Nanobody mutations at the TusB interface

The target is the sulfurtransferase complex subunit TusB from Moritella: MLHIIKSSPFSKNTFIDSLAYLNDGDAVIFIQDAVVITASQHKYAKILQDLTSQISIYTLSEDLKARGLKCILGKQVSYSEFVNLTTVHLQTQTWN

The starting nanobody, numbered sequentially like the target, is: EVQLVESGGRLVRTGGSLRLSCAASGFTSSIRNVGWFRQAPGKEREVVAAIRIRYGITWHADFVKGRFTISRDNAKNTVYLQMNSLKPEDTAVYYCAALASVNRYGGDLYWGQGTQVTVSS

This is the structural model for those sequences.
């Protein structure tokens, strides 16, 4: 399952909620305001760092660019690569 | 679709114990995960514990670790939250939420209506 996270962890609990619902073989992509999770040092950096050893973590390059952010953790993907991720995983779950 | 009904919430004293139940109906074979959330007045909803239905693998939030235990009975399509050593700060409406794999719309969270837990000093 691909988990799609749209909101900053500083505004909503949906990032933490998504972590509780992960299974083996799942992946996570951060889009919109959630890209900040992969772009800065913050209190969630250790959790995210540990998570990258267990599952695939992605961040949308277009949303990073739109916000003037650079990815420091996880794998940047383009919008076309994001569309491809949604076809590789049979199911998606959006966390607003 | 999946329907969830919580039960077991009531008034208990500090240090007491309580068991919550989440009974699932409908397309229960599509359920991957069930979690317990809580929301106190004026606070954002927060996940308390979750379970992977197929393998019984559990997760618990740090603020309840060692006090709360999530469990399942797949034959009854029911998930439980055993709550021990209750504190006034555990006072909230408790919700269960199921993540189901439905082909038409992808994965969806299905919510119960909630059950009130009140811990008195």
């Amino acid at each position: 399952m691909l988990h799609i996270i749209k909101s900053s962890p500083f505004s909503k609990n949906t990032f933490i909620d998504s972590l509780a619902y992960l299974n083996d073989g799942d992946a996570v992509i951060f889009i919109q305001d959630a890209v900040v999770i992969t772009a800065s040092q913050h209190k969630y950096a250790k959790i995210l760092q540990d998570l990258t050893s267990q599952i695939s973590i992605y961040t949308l390059s277009e949303d990073l660019k739109a916000r003037g952010l650079k990815c420091i953790l996880g794998k940047q993907v383009s919008y076309s690569e994001f569309v491809n991720l949604t076809t590789v995983h049979l199911q998606t779950q959006t966390w607003n | 679709e999946v329907q969830l009904v919580e039960s077991g919430g009531r008034l208990v004293r500090t240090g007491g114990s309580l068991r919550l139940s989440c009974a699932a109906s409908g397309f229960t074979s599509s359920i991957r995960n069930v979690g317990w959330f809580r929301q106190a007045p004026g606070k954002e909803r927060e996940v308390v514990a979750a379970i992977r239905i197929r393998y019984g693998i559990t997760w618990h939030a740090d603020f309840v670790k060692g006090r709360f235990t999530i469990s399942r009975d797949n034959a009854k399509n029911t998930v439980y939250l055993q709550m021990n050593s209750l504190k006034p700060e555990d006072t909230a409406v408790y919700y269960c939420a199921a993540l189901a794999s439905v082909n038409r719309y992808g994965g969806d969270l299905y919510w119960g209506q909630g059950t009130q837990v009140t811990v008195s000093s």

All structures and outcomes here are computed predictions rather than measurements.

Q: How does the nanobody's L109Y variant stack up against the starting design on binding?

A: Far behind it, by prediction, so the start remains the incumbent, the design each step builds on. In CDR3, L109 rests against target Y21 and W95. With tyrosine there, no reliable binding arrangement emerges. A longer, rigid ring with a hydroxyl probably fits these aromatics less well than leucine does.

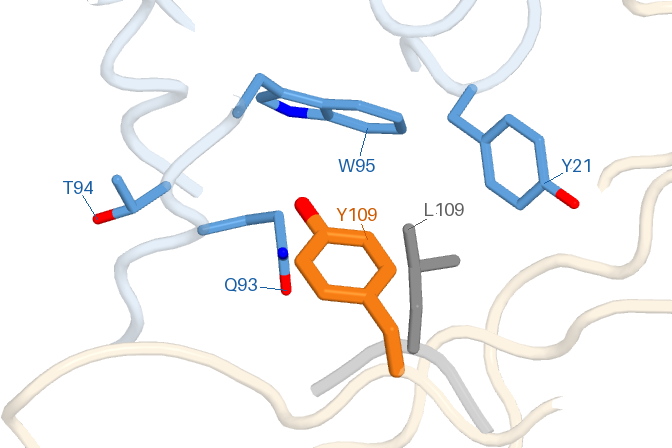
L109Y is overlaid on the earlier pose near target Y21, Q93, T94 and W95, with the old side chain gray, the new one orange and target residues blue. Dashes in these pictures mark polar contacts in a single prediction; the text goes by what most predictions agree on, which may be fewer bonds.

Q: How is binding affected by L109A?

A: Very negatively, in the model. The nanobody has no convincing placement. Alanine keeps the position nonpolar but is probably too short to reach target Y21 and W95, which suggests that the space needs filling.

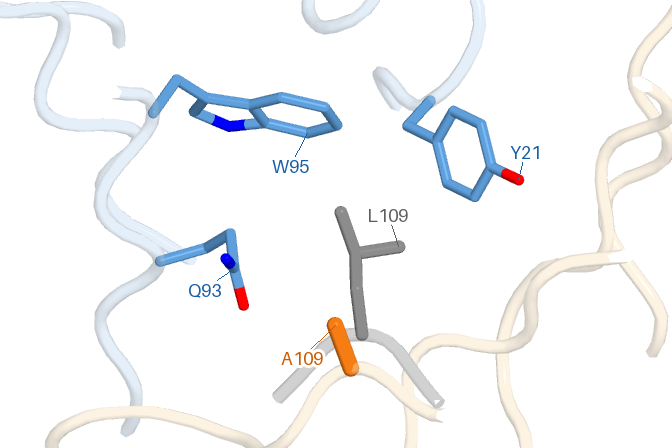
L109A is overlaid near target Y21, Q93 and W95.

Q: How would R32K with G35L change the interaction with the target?

A: It is predicted to weaken greatly. In CDR1, R32 lies against target M1 and N23 and forms a salt bridge with D26, while the G35 backbone hydrogen-bonds to target Y21. The variant's complex is uncertain. Lysine keeps the charge, whereas leucine adds bulk where the backbone approaches the target closely, so crowding is plausible, though neither mutation is tested alone.

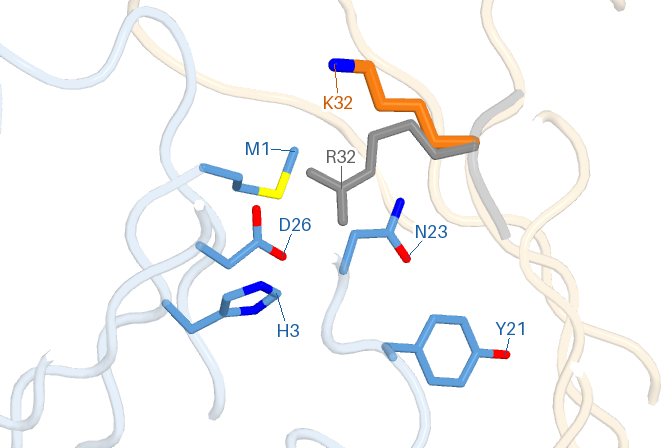
R32K is overlaid near target M1, H3, Y21, N23 and D26.

Q: If the R52N variant were made, would it lose grip on the target?

A: Yes, its predicted grip would loosen sharply. In CDR2, R52 forms a salt bridge with target D24, lies along N23 and hydrogen-bonds to the L22 backbone. Asparagine lacks both the charge and the reach, which may be why the variant cannot be placed reliably.

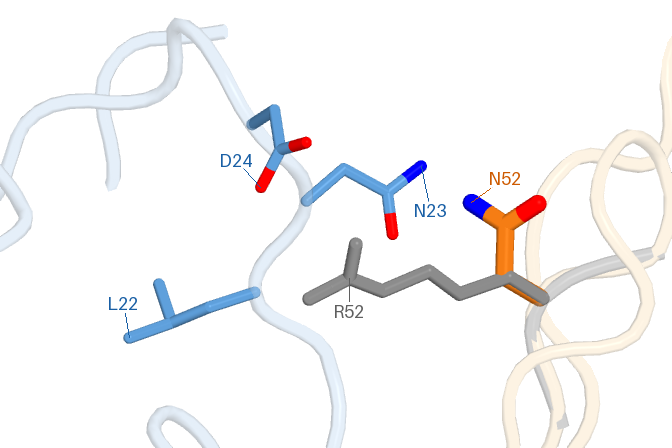
R52N is overlaid near target L22, N23 and D24.

Q: How does L99N with G106Y compare with the incumbent?

A: It falls far behind in predicted binding. In CDR3, L99 presses against target Y21 and Q93, while G106 only grazes target Q91 and T92. No dependable complex results. Asparagine may sacrifice nonpolar packing, or tyrosine may strain a loop that needs glycine's flexibility.

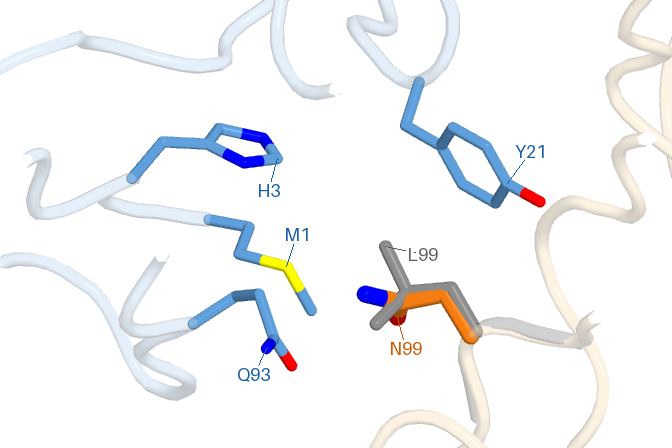
L99N is overlaid near target M1, H3, Y21 and Q93.

Q: What does A50M do to binding?

A: It is expected to harm it badly. A50 in CDR2 meets A20 on a target helix, and two alanines in contact imply closely spaced backbones. Methionine probably needs more room than that, and the variant finds no clear seat on the target.

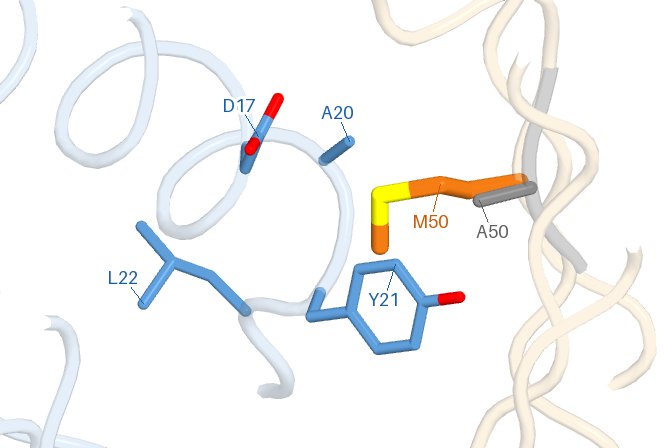
A50M is overlaid near target D17, A20, Y21 and L22.

Q: How would I57E with N103T change the interaction?

A: It would strengthen it greatly, by prediction, and both mutations enter the incumbent. Position 57 in CDR2 has no steady target contact before or after, and position 103 in CDR3 only brushes target Q91 either way. The contacts do not explain the gain, and neither mutation can be credited alone.

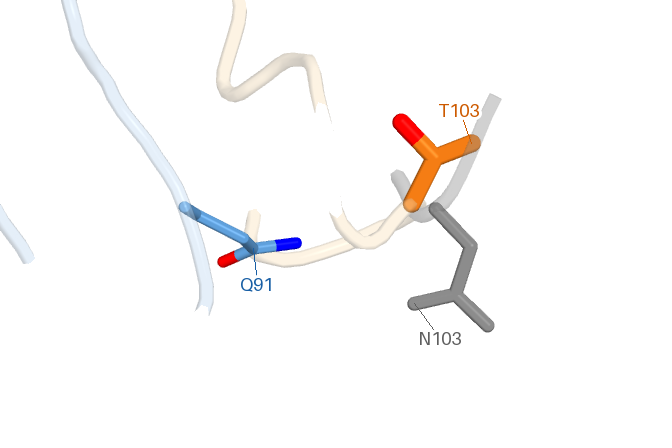
N103T is shown beside target Q91.

Q: Would a D108A variant lose its hold on the target?

A: Yes, its modelled hold would be far looser. In the incumbent's CDR3, D108 hydrogen-bonds through its backbone to target Q93. Alanine could make the same bond, yet the complex becomes uncertain. The aspartate side chain may help shape the loop, although the contacts do not show this.

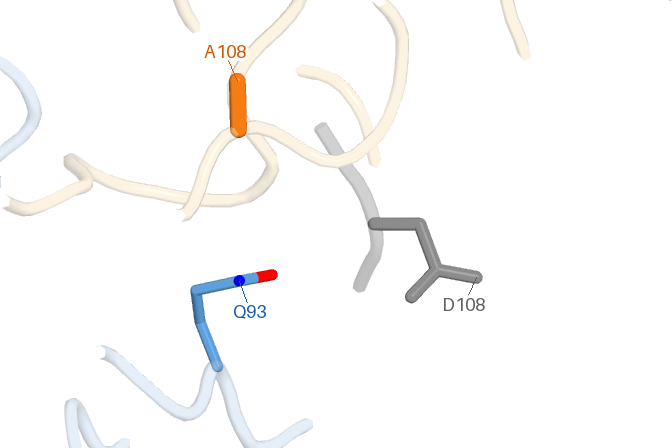
D108A is overlaid near target Q93.

Q: Where does G107S stand against the incumbent on binding?

A: Roughly level in the prediction, so the incumbent stays. G107 in CDR3 shares a backbone-to-backbone hydrogen bond with target T92, whereas serine rests against target M1. A small side chain appears to fit, and the new contact may offset the lost bond.

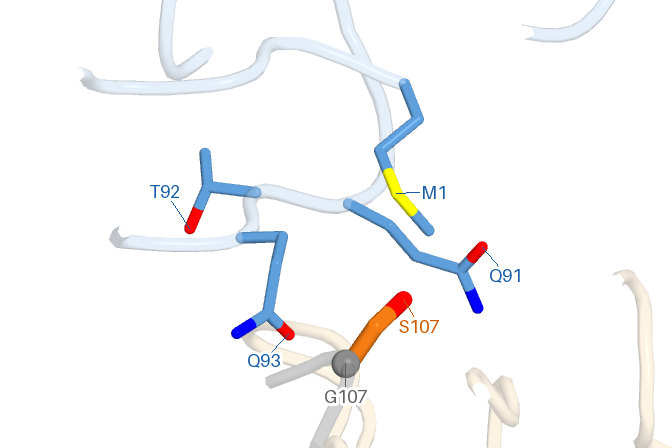
G107S is shown with target M1, Q91, T92 and Q93.

Q: How is binding affected by G107H?

A: Very negatively, as computed. Glycine's backbone sits against the target strand at T92, but the histidine variant has no trustworthy placement. Since serine is tolerated without that hydrogen bond, the size of the ring is a likelier cause than loss of the bond itself.

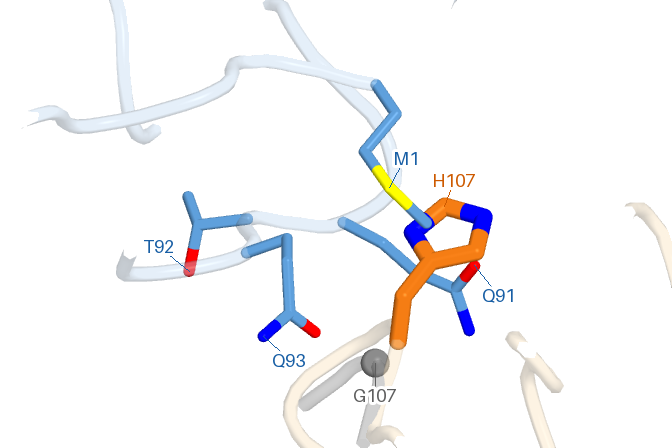
G107H is overlaid near target M1, Q91, T92 and Q93.

Q: How would L109W alter the interaction with TusB?

A: It is predicted to weaken severely. Leucine's packing against target Y21 and W95 gives way to a poorly defined complex. With tyrosine, alanine and tryptophan all faring badly, this position seems to need leucine's size and shape, and extra hydrophobic surface is no substitute.

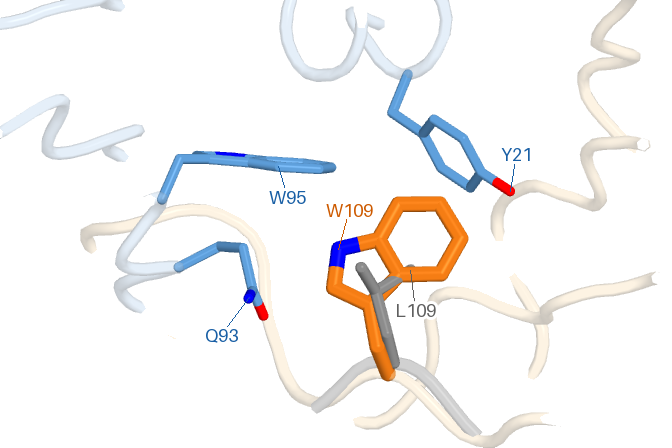
L109W is overlaid near target Y21, Q93 and W95.

Q: If R52E and G107P were made together, would the nanobody lose grip?

A: Yes, a great deal of it, the model suggests, and no clear complex remains. Glutamate puts a negative charge where arginine pairs with target D24, inviting repulsion. Proline removes a backbone NH and stiffens CDR3 beside target T92. Either change could account for the loss.

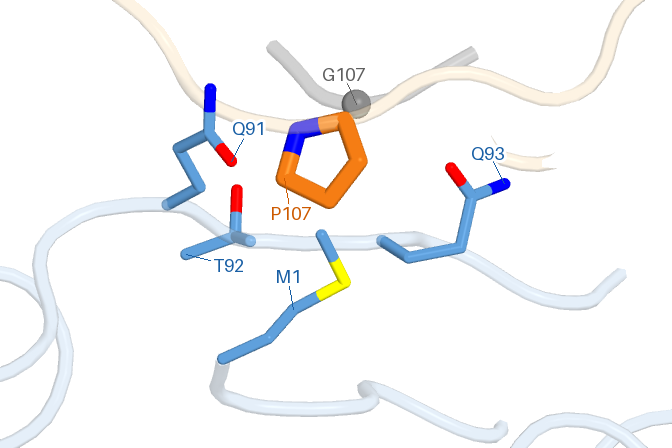
G107P is overlaid near target M1, Q91, T92 and Q93.

Q: How does R104S with G107L stack up against the incumbent?

A: Far behind it in modelled binding. In CDR3, R104 only skims target L90 and Q91, while G107 bonds to the backbone of target T92. The variant's placement is unreliable. Crowding by leucine would agree with the histidine result, but a contribution from R104S cannot be excluded.

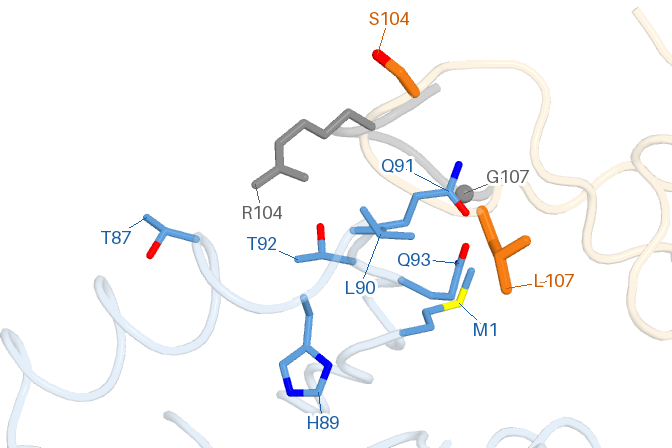
G107L and R104S are overlaid near target M1, T87, L90, Q91, T92 and Q93.

Q: What effect does V34F have on binding?

A: A strongly negative one, by prediction. Valine and phenylalanine alike make only glancing contact with target Y21 from this CDR1 position. Elsewhere, nanobody R32 loses a hydrogen bond to target N23, and nanobody E44 loses one to target N13. The ring may disturb the nanobody's own packing and so shift its binding face.

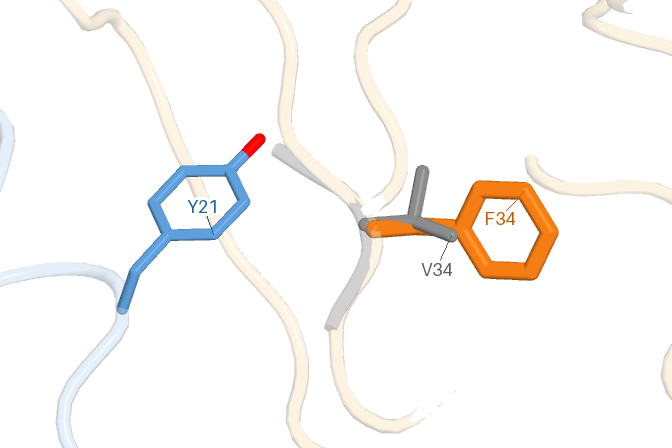
V34F is shown beside target Y21.

Q: How would V102H change the interaction with the target?

A: It is predicted to strengthen it, and V102H joins the incumbent. Valine at this CDR3 position hardly reaches target Q91, whereas H102 hydrogen-bonds to it through its backbone. Meanwhile, nanobody R32 loses its hydrogen bond to target N23, and nanobody G107 its backbone bond with target T92. Because the new bond does not use the histidine ring, the gain may reflect a better-seated loop.

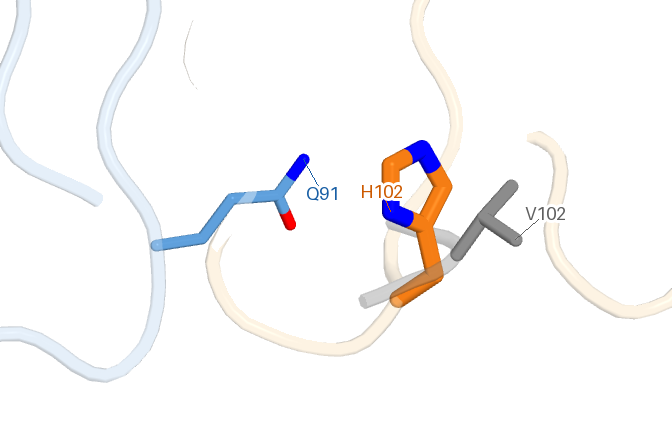
V102H is shown beside target Q91.

Q: Would R32N with N33L loosen the nanobody's grip?

A: Yes, its computed grip would loosen drastically. Nanobody R32 pairs with target D26, lies against M1 and N23, and bonds to the Y21 backbone. Nanobody N33 rests on target Y21 and hydrogen-bonds to its backbone and to N23. The variant has no convincing fit, plausibly because it removes both a charge and an amide from their places in this polar network.

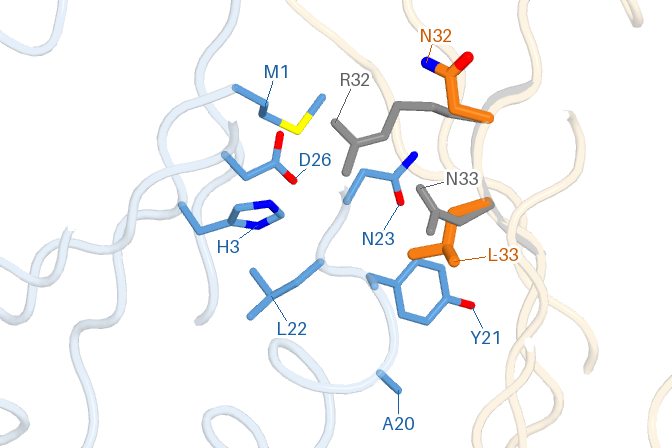
R32N and N33L are overlaid near target M1, Y21, L22, N23 and D26.

Q: How does R32N with V34Y compare with the incumbent?

A: It trails far behind in predicted binding, with no reliable complex. Asparagine cannot keep arginine's salt bridge to target D26. Nanobody V34 scarcely meets target Y21, but tyrosine brings the same kind of bulk as phenylalanine, which fares badly there alone. Both mutations are suspects.

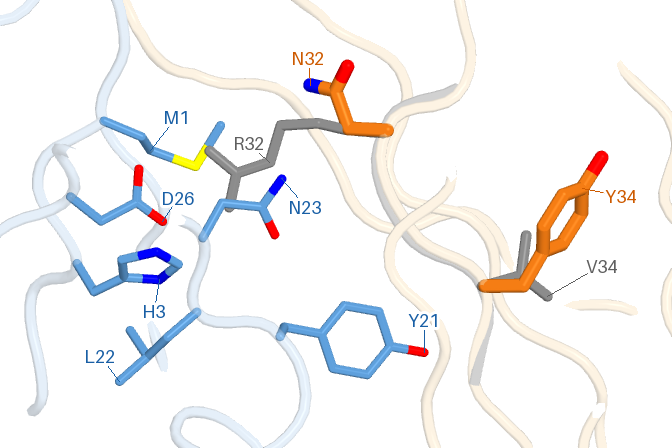
R32N and V34Y are overlaid near target M1, Y21, N23 and D26.

Q: How is binding affected by A100L?

A: It isn't, really, in the prediction, so the incumbent keeps alanine. A100 in CDR3 makes a backbone hydrogen bond to target Q91, while leucine only brushes target M1 and Q91. The position seems to have room for a larger side chain but little for it to pack against.

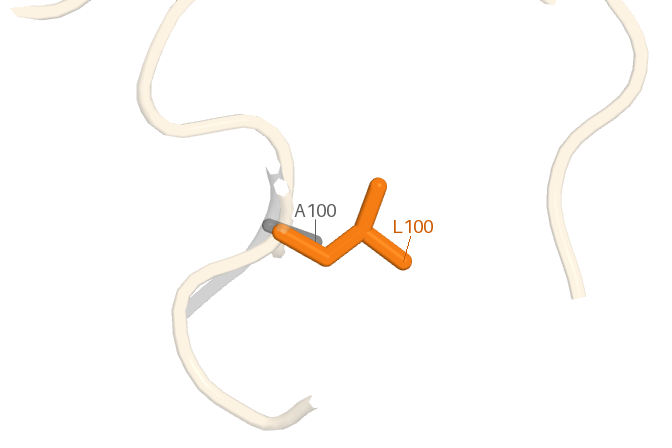
A100L is shown with no target residue close enough to draw.

Q: How would R32K with Y105S change the interaction?

A: The model suggests little change, and the incumbent stays. Lysine only grazes target M1 and N23, without arginine's bonds to D26 and the Y21 backbone. Nanobody position 105 skims target T92 either way, and nanobody E44 loses contact with target K12 and the N13 backbone. The contacts do not explain why these losses cost so little. The salt bridge appears dispensable in this setting, which points toward G35L as the problem in the earlier R32K pair without proving it.

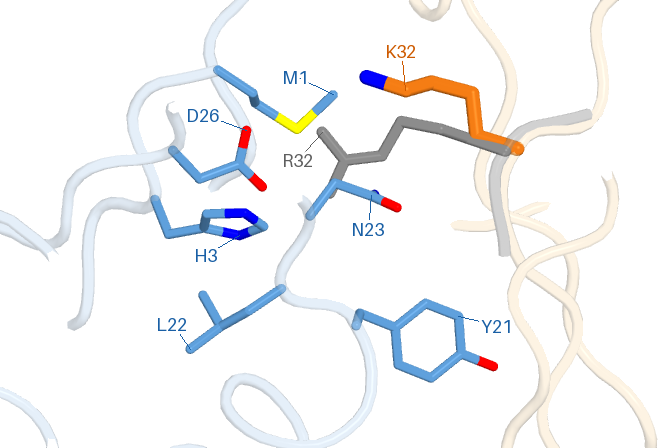
R32K is shown with target M1, H3, Y21, L22, N23 and D26.

The best design in the series carries I57E, V102H and N103T, and ranks far above the start in predicted binding: EVQLVESGGRLVRTGGSLRLSCAASGFTSSIRNVGWFRQAPGKEREVVAAIRIRYGETWHADFVKGRFTISRDNAKNTVYLQMNSLKPEDTAVYYCAALASHTRYGGDLYWGQGTQVTVSS

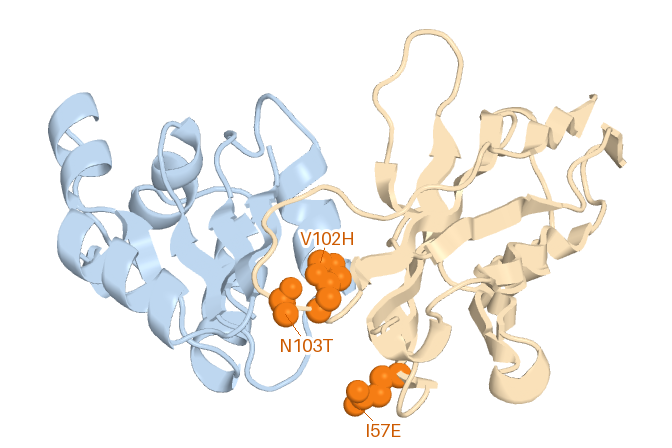
The whole final complex shows the target in pale blue and the nanobody in pale orange, with side chains that differ from the start as orange spheres.

The predictions favor a binder that fits closely around target Y21. Nanobody L99 and L109 supply nonpolar packing there, with L109 also meeting target W95, and leucine at 109 outperforms both alanine and the aromatics tried. Nanobody F37, V47, A50 and W59 cover the target helix at I16, D17, A20 and Y21, although only position 50 among these is tested, and there alanine is preferred to methionine.

At the target's acidic loop, the predictions favor nanobody R52 opposite target D24. Nanobody R32 and N33 serve the polar patch around target N23 and D26, and lysine is tolerated at 32 alongside Y105S. Along the target strand from Q91 to Q93, CDR3 bonds largely through its backbone, so loop shape appears to matter most. The favored loop has histidine at 102, glycine or serine at 107 and aspartate at 108. Nanobody E57 and T103 are favored as a pair, for reasons the contacts leave open.

The changes to avoid, by these predictions, are swapping R52 for a short neutral or acidic residue and adding bulk at nanobody positions 34, 50, 107 and probably 35.